The surface that this nanobody covers on its target, a DsrE family protein from a Candidatus Manganitrophaceae bacterium, spans helices, strands and the loops between them. It mixes hydrophobic side chains with polar groups and charges of both signs.

Target sequence: MKIGILMSTGPEHQNGHTVFALTEAFLATSHEVHLFLMDDGIFHIVKKNKIGIVAKLEKLLSKQMCVSICTQSAEKRGISESETLSGVQWLSQHTLARIVADSDRFLSFGT

Starting nanobody, numbered sequentially along the chain: QVQLQESGGGLVQAGGSLRLSCAVSGSGIIVLYAGWYRQAPGKQREFVASILNNGWILYRDSVKGRFTISRDNAKNTVYLQMNSLKPEDTAVYYCNADIRYESEPGKRYDYWGQGTQVTVSS

The two are predicted to dock like this:
């Protein structure tokens, strides 16, 4: 089953811990996970955030796990591709909306 | 300047196969996302399959195991191999792409093709 997860909150919010725990559980049960980051959620993949959250995200990148971000959210926050983890997919908000709509299940984590 | 050209549609008997192609023309582009959508007369456009540039693929449940999406990055072309076709697959098939220009790394652009007719007769 392909599960979409949207997170719009940054690294210091409790949602980060919940999302990583759910992602690990879904992958362990042979689901595929697509994590979508928008708004402050994009800060989860900024390289210079070398706290455990960044390291955990890198460990989850695999063929069963895809991470995408809203390019507009990063542009508004002055974050360039060179400042983020490699392997993350930078997509338009229209494409994110389509992928979210076309996931088998969808979970959203905001403020 | 970017154009999406679908091809490979046509008339086929039930149980047959077709291969759709979507050629994305333009210089200095990277195709980040490509998808196939379809619209039957009197119905809303619906998702069929999509592929990201990293190989992440989604399928509509009704086409899983029958349709295969793939891409050729050297040709900037996206394919939809449609096997075991059924009359309910009859529709106009549209290619969609989300692209990046190499000269504008912070910008993303959404394009649609004109569509190609697929007709599956019983």
């Amino acid at each position: 089953m392909k599960i979409g997860i949207l997170m719009s909150t940054g690294p210091e919010h409790q949602n980060g811990h919940t999302v990583f725990a759910l992602t690990e559980a879904f992958l362990a049960t042979s689901h595929e996970v697509h994590l979508f980051l928008m708004d402050d959620g994009i800060f989860h993949i900024v390289k210079k955030n070398k706290i455990g959250i960044v390291a955990k995200l890198e460990k989850l990148l695999s063929k069963q796990m895809c991470v995408s971000i809203c390019t507009q959210s990063a542009e508004k926050r002055g974050i360039s591709e060179s400042e983020t983890l490699s392997g993350v997919q930078w997509l338009s908000q229209h494409t994110l909306a389509r992928i979210v709509a076309d996931s088998d299940r969808f979970l959203s984590f905001g403020t | 300047q970017v154009q999406l050209q679908e091809s490979g549609g046509g008339l086929v008997q039930a149980g047959g196969s077709l291969r759709l192609s979507c050629a994305v023309s333009g210089s200095g582009i990277i195709v980040l996302y490509a998808g196939w959508y379809r619209q039957a007369p009197g119905k809303q456009r619906e998702f069929v399959a999509s592929i990201l540039n990293n190989g992440w693929i989604l399928y509509r449940d009704s086409v899983k195991g029958r349709f295969t999406i793939s891409r050729d990055n050297a040709k900037n072309t996206v394919y939809l191999q449609m096997n075991s076709l059924k009359p309910e697959d009859t529709a106009v098939y549209y290619c969609n792409a989300d692209i990046r220009y190499e000269s504008e790394p912070g910008k993303r652009y959404d394009y649609w093709g004109q569509g190609t007719q697929v007709t599956v007769s019983s």

All structures here are computed, and each change in binding reflects how a predictive model rates the variant's interface, not a measurement.

In the starting design, the binder's CDR1 loop rests Tyr33 on a target helix at Thr95 and Ile99. CDR2 lays Trp56 across the target's strands, and CDR3 reaches target Trp90 and Ser92. Each variant is made from, and compared with, the best design so far, called the current lead.

With Y33E, the modelled interface improves greatly. The binder's Tyr33 lay against target Thr95 and Ile99, whereas glutamate forms a salt bridge with target Arg98. Nearby contacts shift too: binder Phe47 moves from target Asp102 to Arg98, and binder Leu58 leaves target Lys2 and Ile99. New backbone hydrogen bonds join binder Asn54 and Tyr59 to target Gln89 and Asp102, respectively. Pairing the arginine with an opposite charge probably drives the gain, and this variant becomes the current lead.

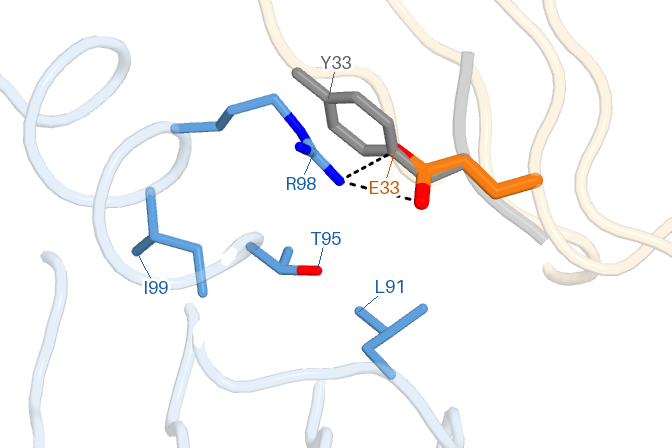
Y33E near target Thr95, Arg98 and Ile99, with the old side chain in gray, the new one in orange and target residues in blue. Each close-up shows one of several predicted models, with close polar atoms joined by dashes; the text counts only contacts that most of the models share.

E33D gives a far poorer predicted binder. The model cannot place this variant reliably, so its contacts are unknown. Aspartate keeps the charge but is one methylene shorter, which suggests that the bridge to target Arg98 depends on glutamate's reach. The binder keeps Glu33.

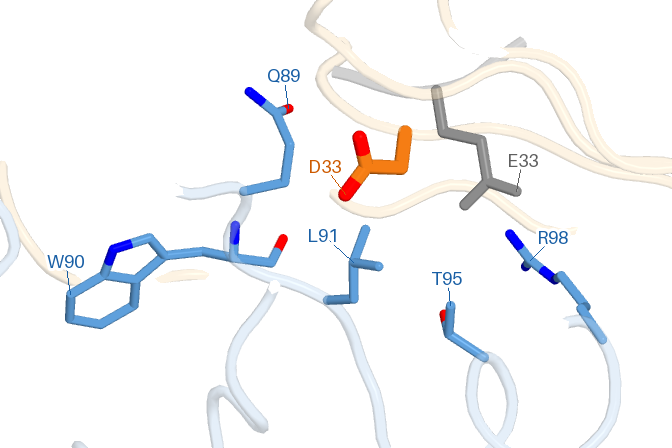
E33D with target Leu91, Thr95 and Arg98.

In CDR2, L58H ranks far lower. The current lead's Leu58 lies against target Arg98 and Asp102, while the histidine variant has no dependable docking arrangement. A rigid, polar ring may be a poor substitute for leucine's aliphatic surface, and leucine stays.

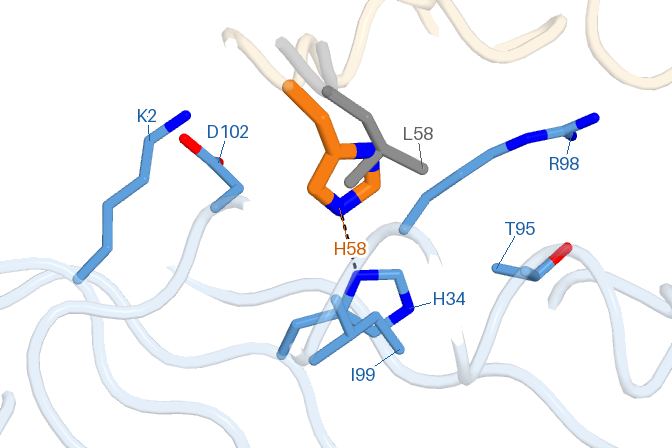
L58H among target His34, Arg98, Ile99 and Asp102.

Predicted binding is much weaker with N54E. The binder's Asn54 touches target Gln89 and makes a backbone hydrogen bond to it, but glutamate leaves the complex too uncertain to read. The site may not accept the extra length or the charge, so asparagine is retained.

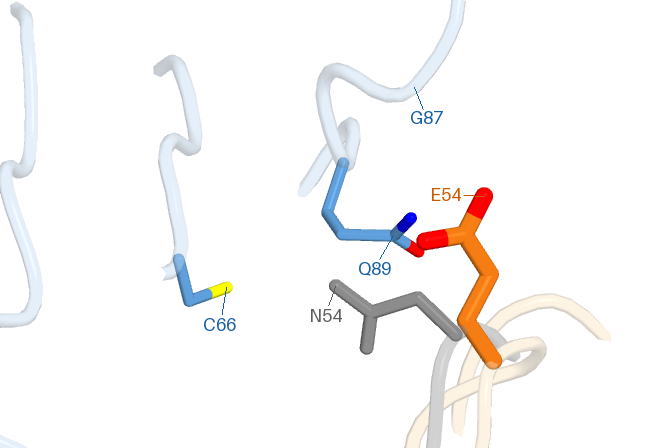
N54E beside target Cys66, Gly87 and Gln89.

The CDR3 substitution G106F makes the nanobody more likely to bind, by the model. Glycine only grazes target Glu75, whereas phenylalanine settles against target Ala74, Glu75 and Trp90. The ring plausibly helps by covering surface that glycine, with no side chain, cannot reach. The current lead is now Y33E/G106F.

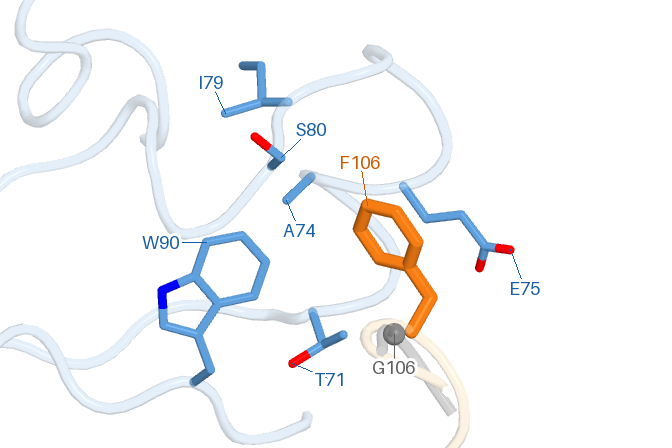
G106F near target Ala74, Glu75 and Trp90, with the old binder superimposed on the new pose.

D98E ranks higher. Although the binder's Asp98 touched the target in the starting design, it has no consistent partner in the current lead. Glutamate hydrogen-bonds to the backbone and side chain of target Ser92 and forms a salt bridge with target Arg98, so the added methylene appears to bring the carboxylate within range.

Elsewhere, binder Leu32 meets target Leu91, binder Leu58 regains target Ile99, and binder Arg108 hydrogen-bonds to the backbone of target Trp90. Binder Asn54 loses its backbone hydrogen bond to target Gln89. The substitution is carried forward, giving Y33E/D98E/G106F.

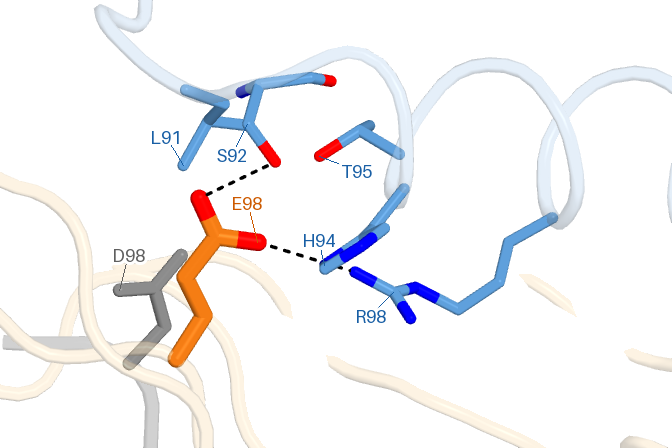
D98E with target Ser92, Thr95 and Arg98.

L58M leaves predicted binding about the same. Methionine preserves leucine's contacts with target Arg98, Ile99 and Asp102 and adds target His34, while binder Glu98 loses its hydrogen bond to the backbone of target Ser92. A flexible hydrophobic chain of similar size seems able to do leucine's job. With no clear gain, it is not adopted.

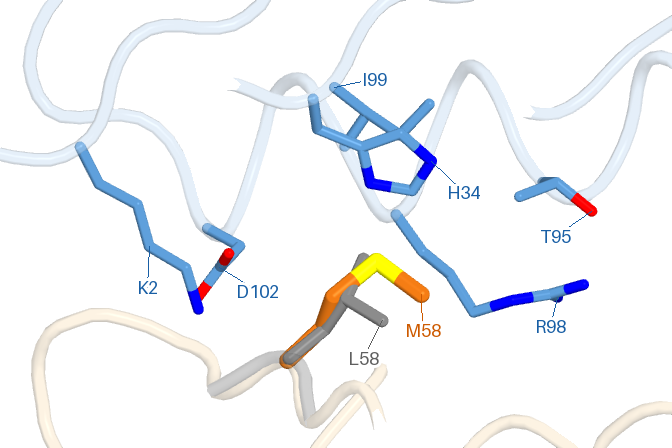
L58M among target His34, Arg98, Ile99 and Asp102.

The D110S variant ranks about level with the current lead. The binder's Asp110 rests against target His94 and hydrogen-bonds to it, whereas serine finds no lasting partner. Binder Leu32 also parts from target Leu91, and binder Glu98 loses its hydrogen bonds to target Ser92. The contacts do not explain why these losses cost so little, though they may simply be dispensable. Aspartate remains.

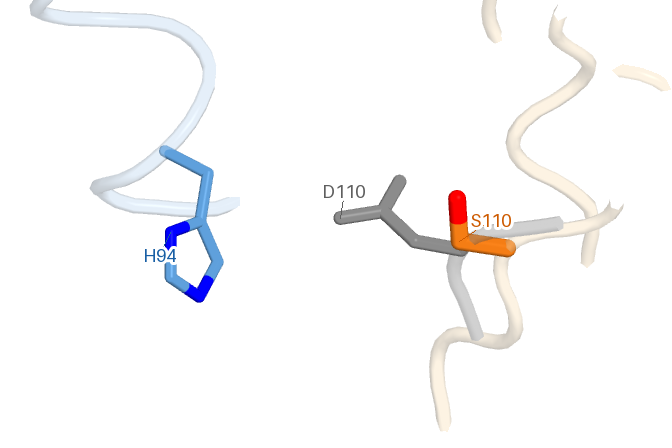
D110S beside target His94.

With N53T, the modelled interface is essentially unchanged. Asparagine and threonine both merely brush target Gln89, so there is probably little to gain or lose in exchanging these small polar residues. The current lead stands.

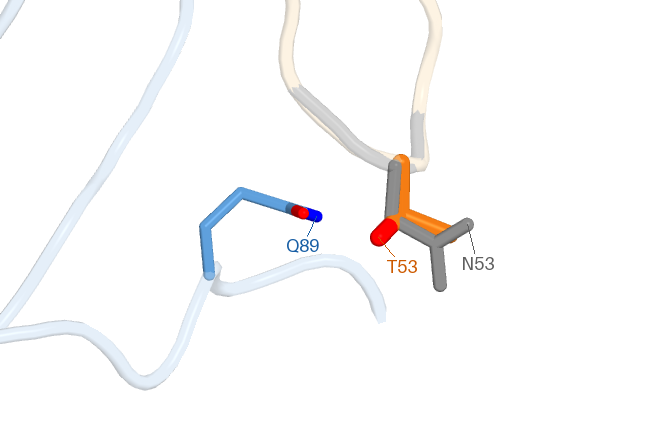
N53T beside target Gln89.

N54E, now made on Y33E/D98E/G106F, is far less likely to bind, by the model. The binder's Asn54 still lies against target Gln89, and the glutamate variant again yields no trustworthy complex. Because the backbone hydrogen bond is already absent from the current lead, its loss cannot explain this penalty. Glutamate's size or charge is the likelier cause, and the variant is dropped.

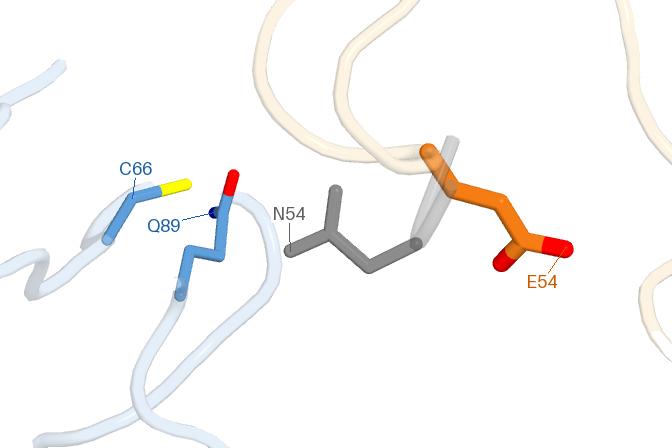
N54E with target Cys66 and Gln89.

When L58H is made on this same background, the modelled interface deteriorates sharply. This time the contacts can be read: histidine retains target Arg98, Ile99 and Asp102 as neighbors and hydrogen-bonds to target His34, while binder Asn96 gains a hydrogen bond to target Arg98. These contacts do not account for the drop. One possibility is that stripping water from the polar ring costs more than the new bonds repay. Leucine is kept.

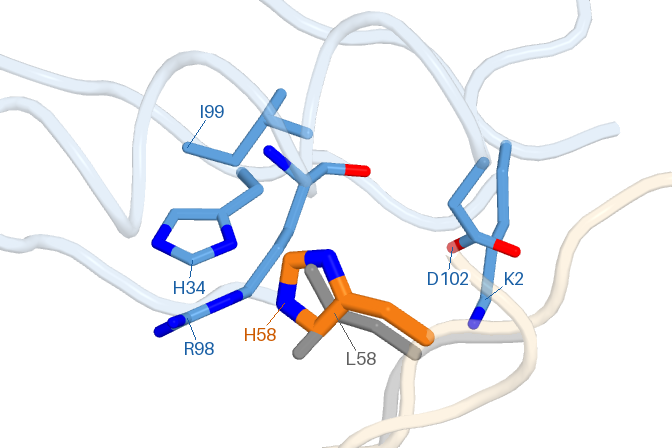
L58H with target His34, Arg98, Ile99 and Asp102.

L58N is a much poorer predicted binder and is set aside. Asparagine trades leucine's packing on the target helix for a hydrogen bond to target Lys2. In the binder's framework, Phe47 separates from target Arg98 and Ala101, and Lys64 loses its bond to the backbone of target Asp102. New contacts from binder Trp56 to target Lys63 and binder Asn96 to target Arg98 apparently cannot compensate. Since asparagine roughly resembles leucine in shape, polarity is the likely problem.

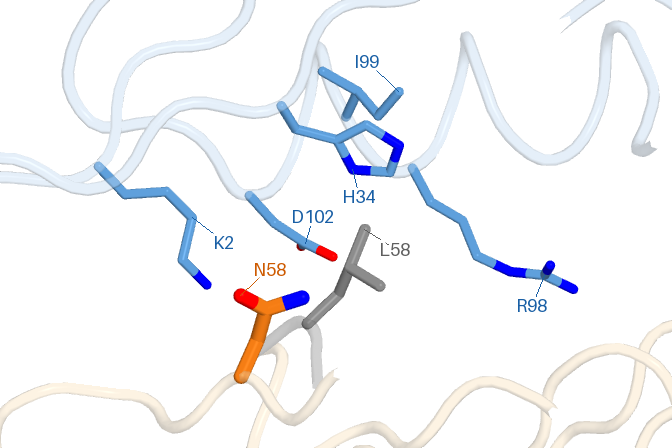
L58N near target Lys2, Arg98, Ile99 and Asp102.

L58E weakens predicted binding greatly and is not retained. No reliable arrangement emerges, but a carboxylate in leucine's place would sit near the hydrophobic Ile99 and acidic Asp102 of the target. That could outweigh any attraction to target Arg98.

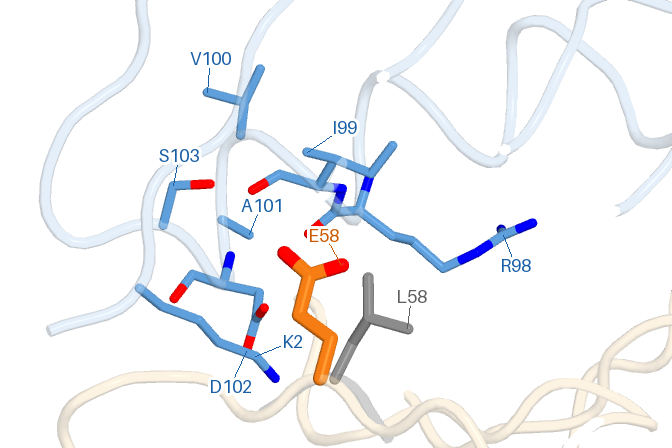
L58E overlaid on the earlier design's pose, near target Arg98, Ile99 and Asp102.

The L58V variant ranks far below the current lead, and its position on the target is unresolved. Valine is hydrophobic, but it is shorter and branches closer to the backbone, so it may fail to span target Arg98, Ile99 and Asp102. Hydrophobicity alone seems insufficient, and leucine stays.

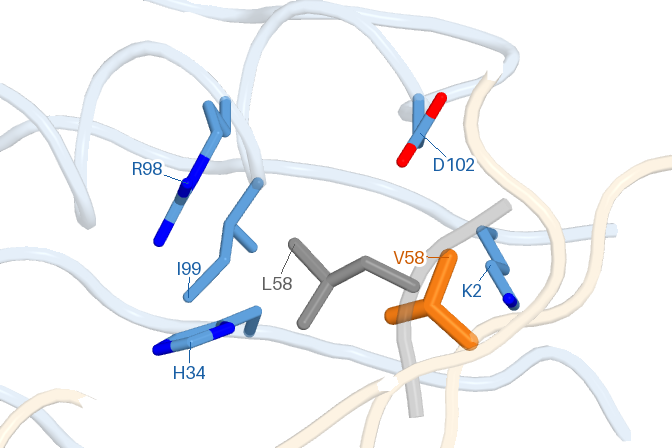
L58V with target Arg98, Ile99 and Asp102.

I57V makes no appreciable difference to predicted binding. Both residues hydrogen-bond to target Lys2 through their backbone, an interaction that trimming the side chain would not be expected to disturb. Isoleucine is kept.

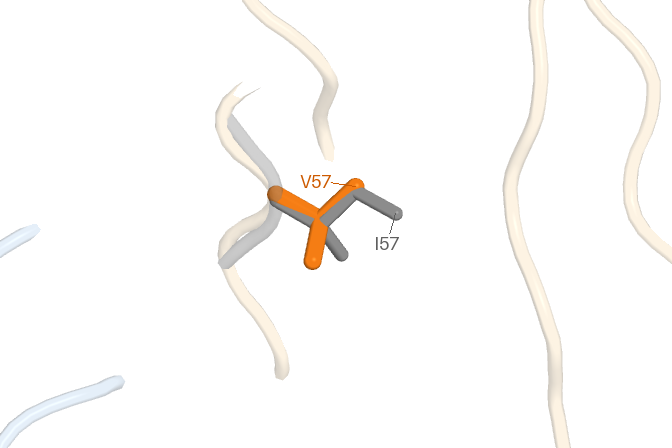
I57V, with no target residue near enough to be drawn.

With W56I, the nanobody becomes a far poorer predicted binder. Its tryptophan spreads over target Lys2, Val33, His34, Gln64, Met65 and Cys66, and also hydrogen-bonds to that histidine. The isoleucine variant cannot be placed with any certainty. A smaller aliphatic group presumably replaces neither the broad indole face nor its hydrogen bond, so tryptophan remains.

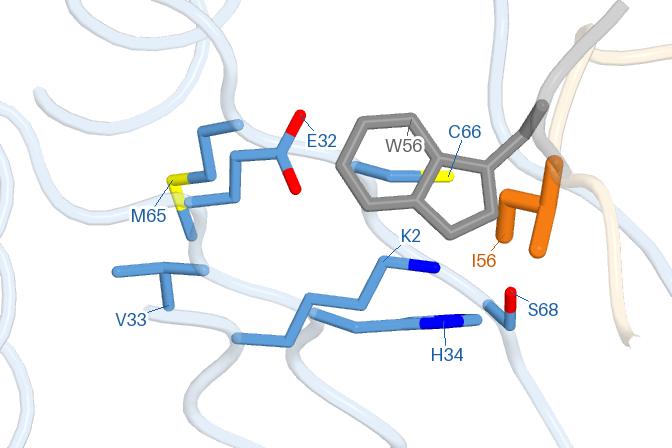
W56I against target Lys2, Val33, His34, Met65 and Cys66.

Predicted binding is weaker with N54T. Where asparagine sits against target Gln89, threonine hardly reaches it. Together with the glutamate results, this suggests that the site prefers asparagine's particular length and neutral amide. The substitution is discarded.

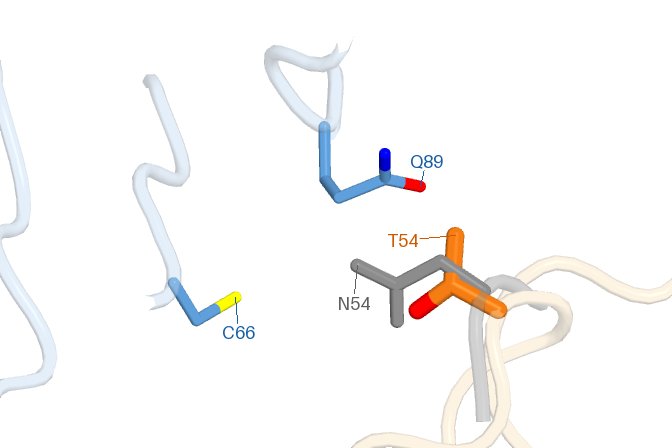
N54T beside target Cys66 and Gln89.

L58R ranks far lower, and the model offers no credible pose for it. Arginine might in principle pair with target Asp102, but it would also replace leucine's nonpolar packing with a long, positively charged chain near target Lys2 and Arg98. Like the other variants at this position, it points to a preference for a medium-sized hydrophobic residue.

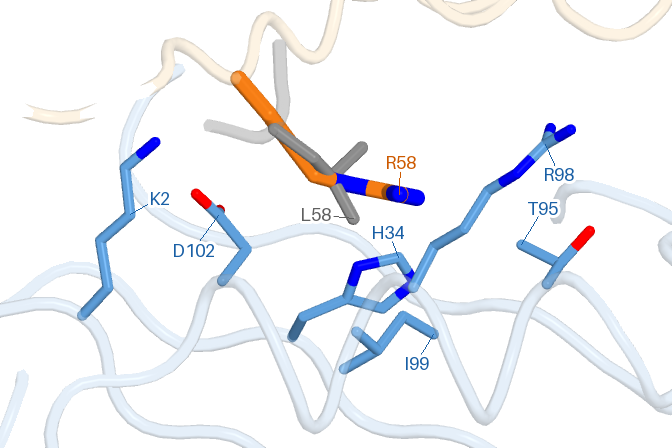
L58R among target Lys2, Arg98, Ile99 and Asp102.

The best design overall is Y33E/D98E/G106F. It ranks far higher than the starting nanobody, and its interface is predicted with confidence.

Final sequence: QVQLQESGGGLVQAGGSLRLSCAVSGSGIIVLEAGWYRQAPGKQREFVASILNNGWILYRDSVKGRFTISRDNAKNTVYLQMNSLKPEDTAVYYCNAEIRYESEPFKRYDYWGQGTQVTVSS

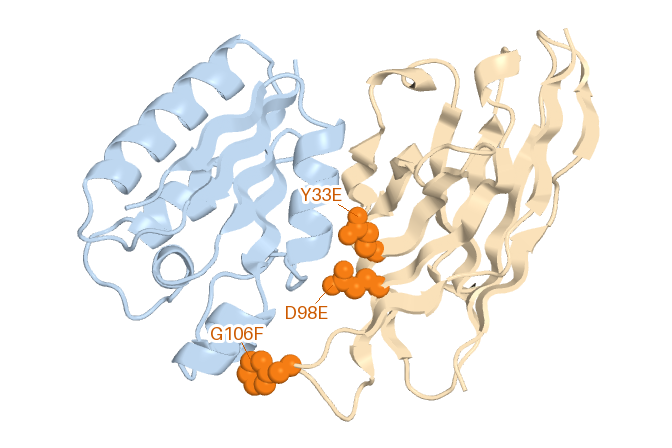
The whole final complex, with the target in pale blue, the binder in pale orange and the Y33E/D98E/G106F side chains as orange spheres.

Against this target, the predictions favor a binder that surrounds target Arg98. Glutamates at binder positions 33 and 98 form salt bridges with it, while the framework's Tyr37 adds a hydrogen bond and Phe47 adds packing. Binder position 58 suits leucine or methionine, lying along the same helix. On either side, the predictions favor tryptophan at binder position 56, over the target's strands, and phenylalanine at 106, which in the final complex rests on target Thr71 and Glu75. Asparagine is preferred at binder position 54, next to target Gln89, whereas positions 53, 57 and 110 tolerate the substitutions tried.

By the model, the binder changes to avoid are shortening either glutamate to aspartate, replacing Trp56 with isoleucine, and putting glutamate or threonine at 54. At position 58, the predictions disfavor short, polar or charged side chains, even those that add a hydrogen bond.